The target is the glycoside hydrolase family 13 N-terminal Ig-like domain-containing protein from Aerococcus christensenii.

Target sequence: MEITSVYHRPESEFAYLYDEKTMHIRLRTQKGDMRGARLHYGDISIFYLKGYEHCVPMQKILIDKYYDYFESKVKVSHHRIQYIFELEGQSGFKLLYGD

Starting nanobody, numbered sequentially along the chain: QVQLVESGGGLVQAGGSLRLSCAASGNISSLYIMGWYRQTPGSQRELVATIDYEGGKYAGNTNYVDSVKGRFTISGDNAKNTVYLQMSSLKPEDTAVYYCNLWLLDSSGRPTLIYWGQGTQVTVSS

In silico complex, binder last:
Amino acid sequence: MEITSVYHRPESEFAYLYDEKTMHIRLRTQKGDMRGARLHYGDISIFYLKGYEHCVPMQKILIDKYYDYFESKVKVSHHRIQYIFELEGQSGFKLLYGD
Amino acid sequence: QVQLVESGGGLVQAGGSLRLSCAASGNISSLYIMGWYRQTPGSQRELVATIDYEGGKYAGNTNYVDSVKGRFTISGDNAKNTVYLQMSSLKPEDTAVYYCNLWLLDSSGRPTLIYWGQGTQVTVSS
Repeated sequence: MEITSVYHRPESEFAYLYDEKTMHIRLRTQKGDMRGARLHYGDISIFYLKGYEHCVPMQKILIDKYYDYFESKVKVSHHRIQYIFELEGQSGFKLLYGD
Repeated sequence: QVQLVESGGGLVQAGGSLRLSCAASGNISSLYIMGWYRQTPGSQRELVATIDYEGGKYAGNTNYVDSVKGRFTISGDNAKNTVYLQMSSLKPEDTAVYYCNLWLLDSSGRPTLIYWGQGTQVTVSS
């Protein structure tokens, strides 16, 4: 697992409002490194109560020369979210990657 | 600004072959990636294959998801600015609407903008 190839940046093409109700969240990883990825997220306004209450799979949306790109499309109202990535390597090893 | 038009979908028997085409038009940068995706009702679009455009041509870098490796081939024709998906050994599970898309890359090689075609139906009968 090549952690130095893992990339995410908020307020960029890796995390943006697609429309008033939908946010796209993306993660770049070394090509072939991950069996899958999941997004854990929660509403900032109730985070003190609920934490990361939602967990959704991320879909591999692009493969280029060096990288795999994962994405989740999450429904949000006017609230901001906090999120963290769960990565699963080919061996089944799991890692949490922070924003 | 960029337009993508798919063609070549249709009905085919299991074990058969079909070639999809995606013609791109507009003034596109020298760095982008084209892909084929497919979608069944009730599911999200899934990636099938990608091909890089770099240095004024479709480069040799092609990528496939495991379920289509060895059966599908993505290729490009620079003169026609068209990408193809040659599908062989088709199975009923390959039945879907197939979409092509184009990912523009910035100067750092990062994908920024995406354009989609309208889709073409592929139906594989048993």

All structures and binding effects here are model predictions, with nothing measured experimentally.

## Variant 1: R110→K and P111→M

In the binder's CDR3, R110 packs against target Y7 near the like-charged R28, while P111 rests on target L62 and Y69. What do R110→K and P111→M do together?

Prediction: Computed binding goes down sharply, and no reliable pose emerges. Losing proline's rigidity may unsettle the loop, but the two substitutions cannot be separated.

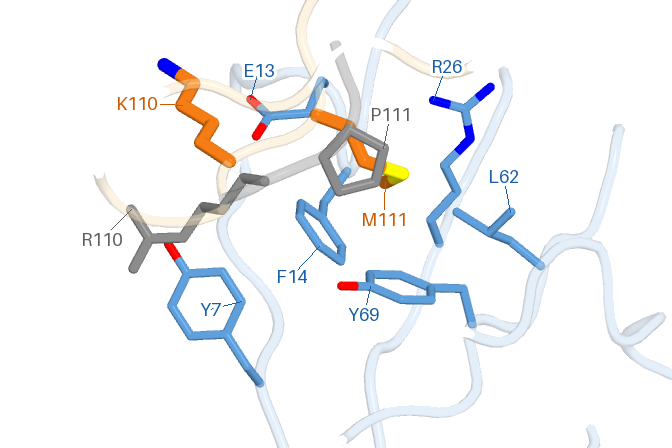
P111→M and R110→K near target Y7, L62 and Y69, with old side chains gray, new ones orange and target residues blue. These views use one predicted model apiece and draw its polar contacts as dashes; some don't hold up in repeat predictions, and the text doesn't count them.

## Variant 2: T50→Q

T50, in CDR2, hydrogen-bonds to the backbone of target I63. How does T50→Q fare?

Prediction: It ranks far lower and cannot be placed with confidence. Glutamine is probably too long for a position so close to the target backbone.

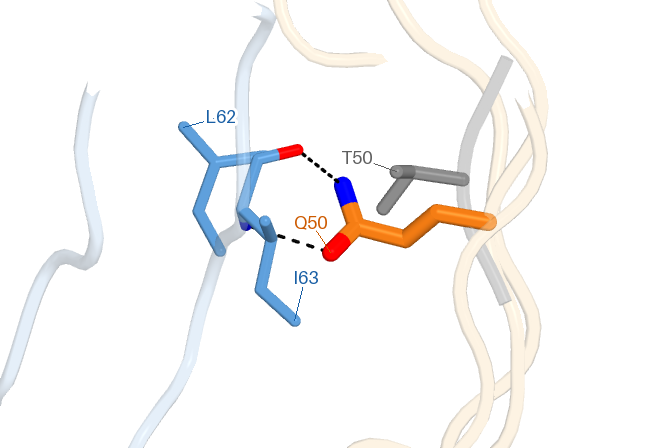
T50→Q beside target L62 and I63.

## Variant 3: R110→I

What happens when R110→I alone replaces the arginine lying by target Y7 and R28?

Prediction: The modelled interface improves, making this the running best. I110 packs on target F14, binder T112 reaches target E13, and binder D106 no longer sits near that like-charged glutamate. Trading charge repulsion for hydrophobic contact likely helps.

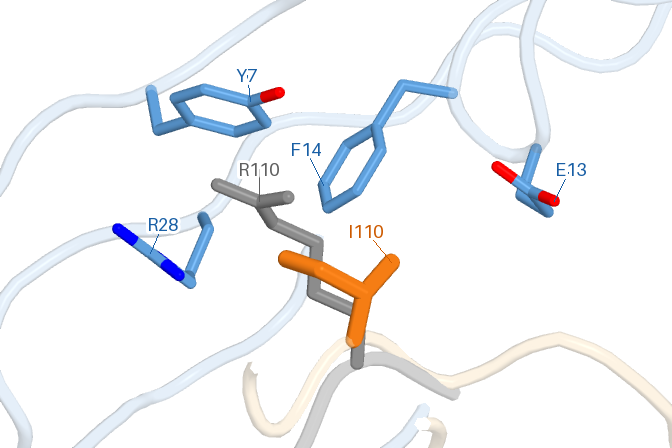
R110→I among target Y7, E13, F14 and R28.

## Variant 4: S108→Q

S108, in CDR3, has no persistent contact with the target. Does S108→Q matter?

Prediction: Predicted binding is essentially unchanged. Glutamine finds no steady partner either.

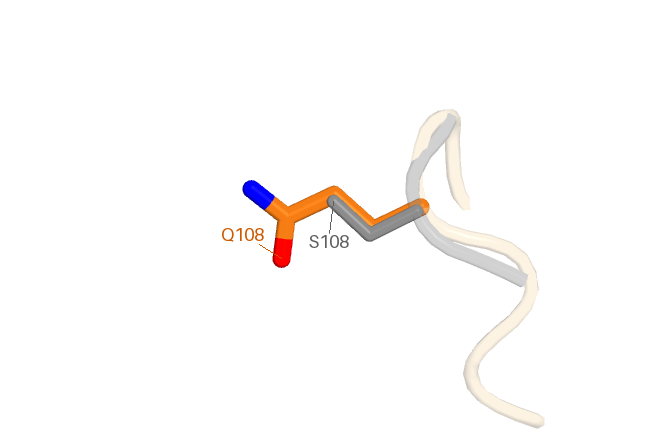
S108→Q, with no target residue near enough to show.

## Variant 5: I33→M and I110→V

I33, in CDR1, lies against target L62 and D64, and I110 against target F14. What follows from I33→M with I110→V?

Prediction: The variant ranks lower. M33 adds target I63, V110 retains F14, and binder Y32 and N63 gain hydrogen bonds to target D64 and the I63 backbone, respectively. These contacts do not explain the decline, and either substitution could be responsible.

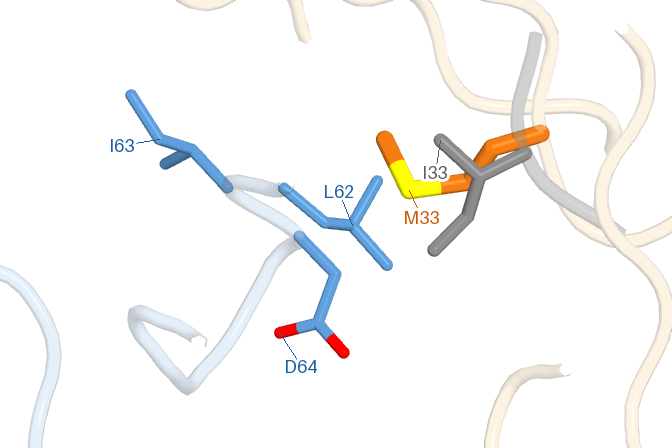
I33→M beside target L62, I63 and D64.

## Variant 6: E54→Y and P111→K

E54, in CDR2, forms a salt bridge with target K65, and P111 touches target L62 and Y69. How do E54→Y and P111→K affect binding?

Prediction: The pair is predicted to weaken binding greatly, leaving no dependable pose. Removing the bridge's negative charge could be costly, as could putting lysine against hydrophobic residues.

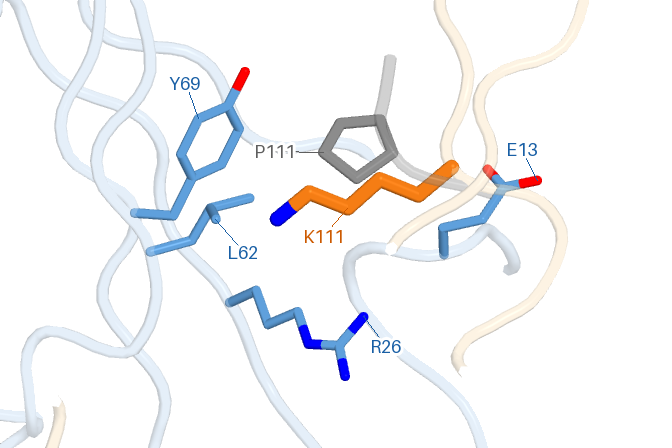
P111→K, overlaid on the earlier design's pose, with target E13, R26, L62 and Y69.

## Variant 7: W103→I

W103, in CDR3, spans target R26, I61 and L62. What is the effect of W103→I?

Prediction: Computed binding falls steeply, and the pose becomes uncertain. Isoleucine is hydrophobic but probably too small to cover the same surface.

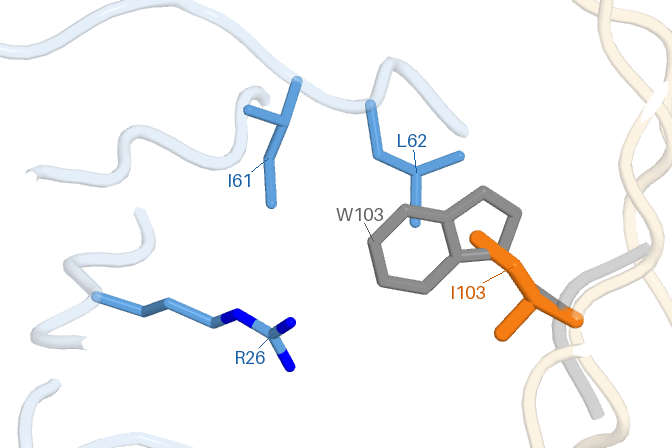
W103→I, overlaid on the earlier design's pose, with target R26, I61 and L62.

## Variant 8: T112→R

T112, in CDR3, packs against target E13. What does T112→R change?

Prediction: The rank holds about level, so the running best stays. Arginine keeps the contact and adds a salt bridge to E13, whose benefit may be offset by the cost of shedding water.

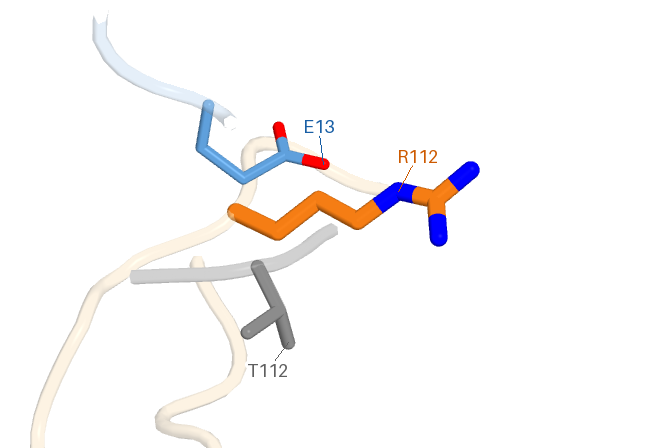
T112→R beside target E13.

## Variant 9: T50→N

How does T50→N compare with the threonine that hydrogen-bonds to target I63's backbone?

Prediction: Predicted binding is reduced. N50 preserves the bond, and binder N63 gains one to the same residue's backbone, so the contacts offer no explanation. With glutamine also disfavored, threonine's compact, branched shape may be what matters.

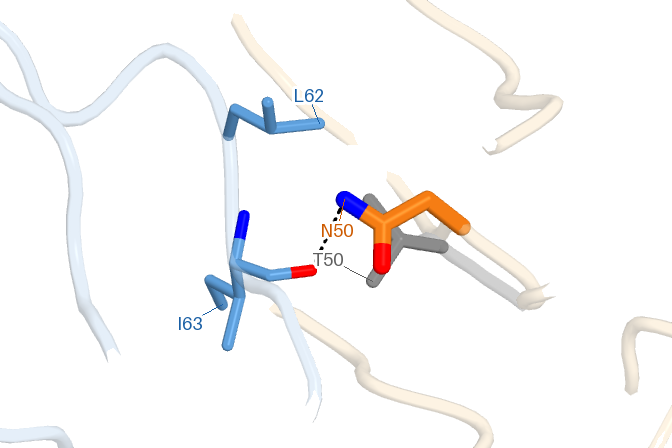
T50→N beside target L62 and I63.

## Variant 10: T112→Y

T112→Y puts an aromatic ring where threonine meets target E13. How does it rank?

Prediction: About the same. Tyrosine also packs on E13, suggesting a tolerant position.

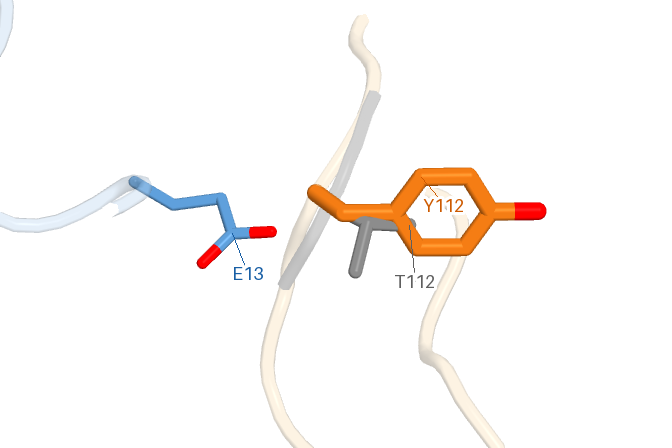
T112→Y beside target E13.

## Variant 11: I33→Y and G109→D

I33 contacts target L62 and D64, while CDR3's G109 only grazes target D64 and Y69. What comes of I33→Y with G109→D?

Prediction: The modelled interface deteriorates severely, with no trustworthy pose. Tyrosine may crowd position 33, or aspartate may repel target D64.

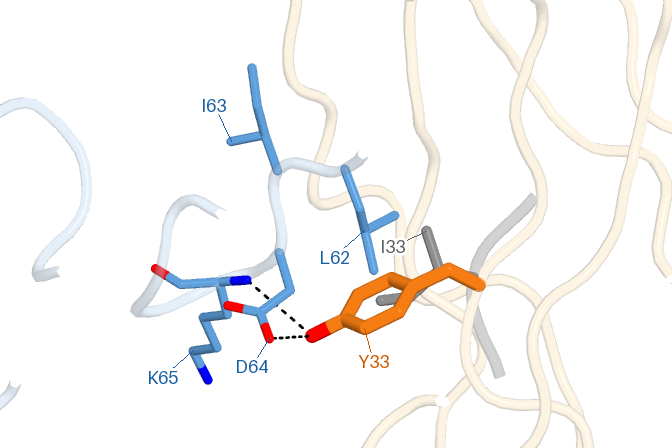
I33→Y near target L62, I63, D64 and K65.

## Variant 12: G109→Y

What does G109→Y do to the glycine's faint contact with target D64 and Y69?

Prediction: It is predicted to strengthen binding and becomes the running best. Y109 packs on target D64, Y66 and Y67, and its backbone hydrogen-bonds to target R28 and Y69. Binder S108's backbone also bonds to R28, and binder D52 settles against target D64 and K65. The ring probably fills unused space, outweighing the contacts lost by binder P111 with target L62 and binder T112 with target E13.

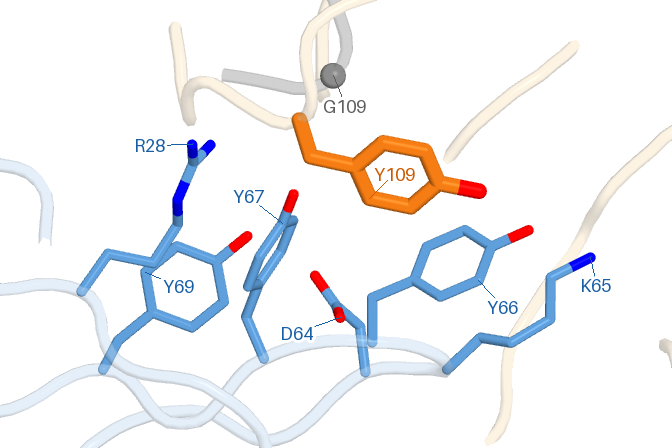
G109→Y among target R28, D64, Y66, Y67 and Y69.

## Variant 13: S108→R

S108 now hydrogen-bonds to target R28 through its own backbone. Does S108→R make a difference?

Prediction: Computed binding stays much the same, and the substitution is not kept. The bond persists, as expected for a backbone interaction, and binder I110 picks up target E13.

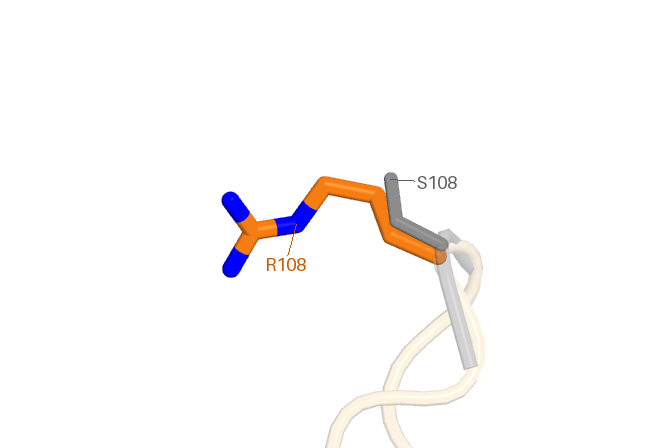
S108→R, with no target residue close enough to draw.

## Variant 14: S108→Y

How does S108→Y fare at this same backbone contact with target R28?

Prediction: Predicted binding is again about unchanged, with the bond intact. The side chain here seems to contribute little.

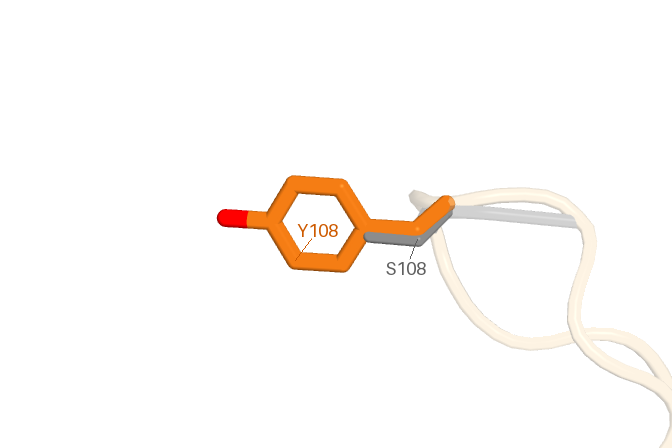
S108→Y, with no target residue in drawing range.

## Variant 15: I33→V and T112→K

I33 packs on target L62 and D64, and T112 now just brushes target E13. What results from I33→V with T112→K?

Prediction: The variant ranks higher, and both substitutions enter the running best. V33 retains only L62, while K112 packs on E13 and forms a salt bridge with it. Binder Y37 gains packing on target I61, and binder I110 on E13. Neither substitution can claim the credit, particularly since arginine's earlier bridge brought no clear gain.

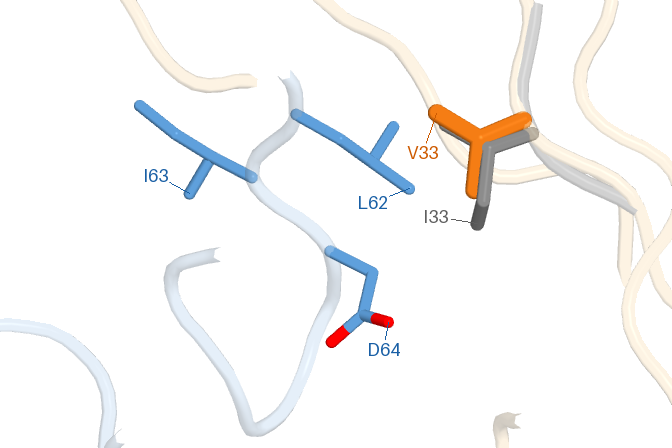
I33→V beside target L62, I63 and D64.

## Variant 16: E54→Y and P111→G

E54 still pairs with target K65, and P111 now rests on target F14 and Y69. What about E54→Y with P111→G?

Prediction: Computed binding drops heavily, and no convincing pose is found. Glycine may loosen the loop, but the lost salt bridge could equally be the cause.

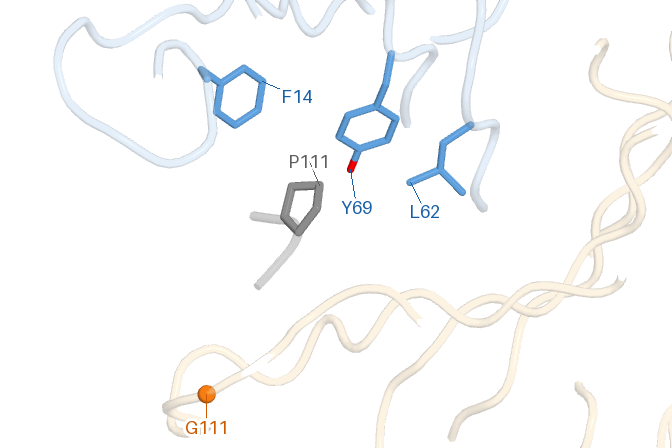
P111→G, overlaid on the earlier design's pose, with target F14, L62 and Y69.

## Variant 17: I110→L

I110 sits against target Y7, E13 and F14. How does its isomer compare in I110→L?

Prediction: The modelled interface deteriorates. Leucine keeps Y7 and F14 but loses E13, suggesting that shape matters alongside hydrophobicity.

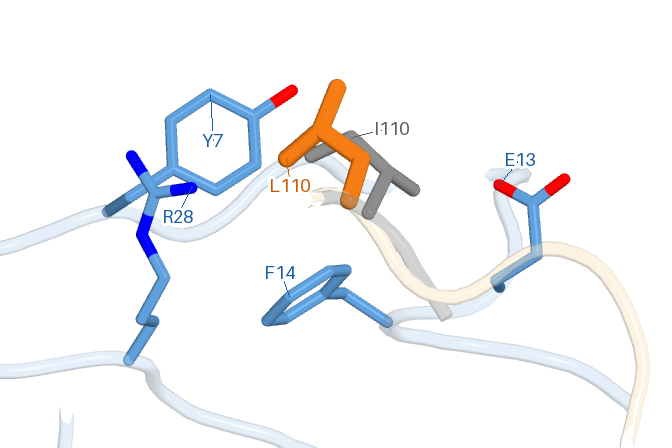
I110→L among target Y7, E13, F14 and R28.

## Variant 18: W103→I

W103 still covers target R26, I61 and L62. What does W103→I do in the present running best?

Prediction: It ranks lower, though less drastically than before. I103 reaches only L62, and binder Y37 loses its packing on target I61. Contacts gained elsewhere may now hold the pose without replacing tryptophan's broad ring.

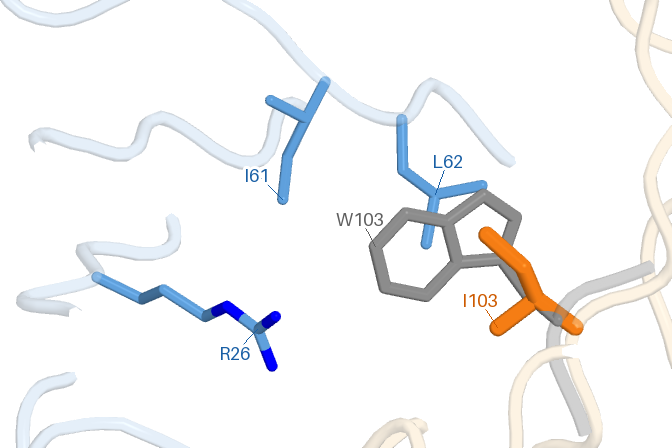
W103→I beside target R26, I61 and L62.

## The design and its target

Variant 15 is the overall best, carrying I33→V, G109→Y, R110→I and T112→K. It ranks far above the start, with a confidently modelled interface.

Final sequence: QVQLVESGGGLVQAGGSLRLSCAASGNISSLYVMGWYRQTPGSQRELVATIDYEGGKYAGNTNYVDSVKGRFTISGDNAKNTVYLQMSSLKPEDTAVYYCNLWLLDSSYIPKLIYWGQGTQVTVSS

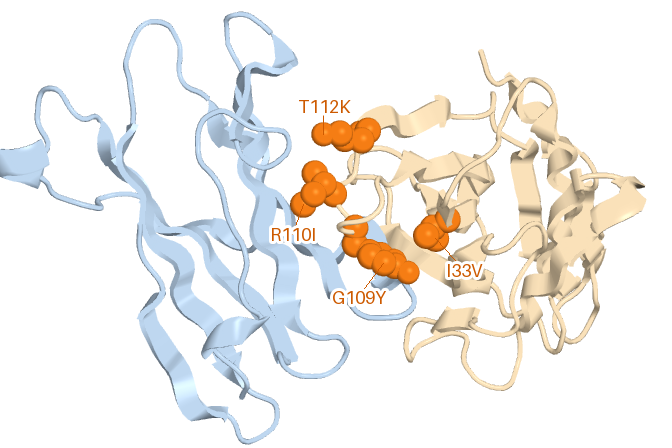
The final complex, with the target pale blue, the binder pale orange and side chains differing from the start as orange spheres.

The predictions favor covering the target strand around I61, L62 and I63 with binder V33, Y37, L47 and especially the large W103. Binder Y37 and the compact T50 hydrogen-bond to that strand's backbone. Near target K65, the design retains acidic D52 and E54, while binder N61 and N63 hydrogen-bond to target K31.

In CDR3, the predictions favor tyrosine at 109 against target D64, Y66 and Y67, and isoleucine at 110 against target Y7 and F14. Lysine at 112 complements target E13, although its own benefit is unproven, and position 108 accepts varied side chains.

They disfavor isoleucine at 103, amides at 50, and arginine or leucine at 110. Replacing P111 or E54, enlarging residue 33 and placing aspartate at 109 also look risky, though each was tried only alongside another substitution.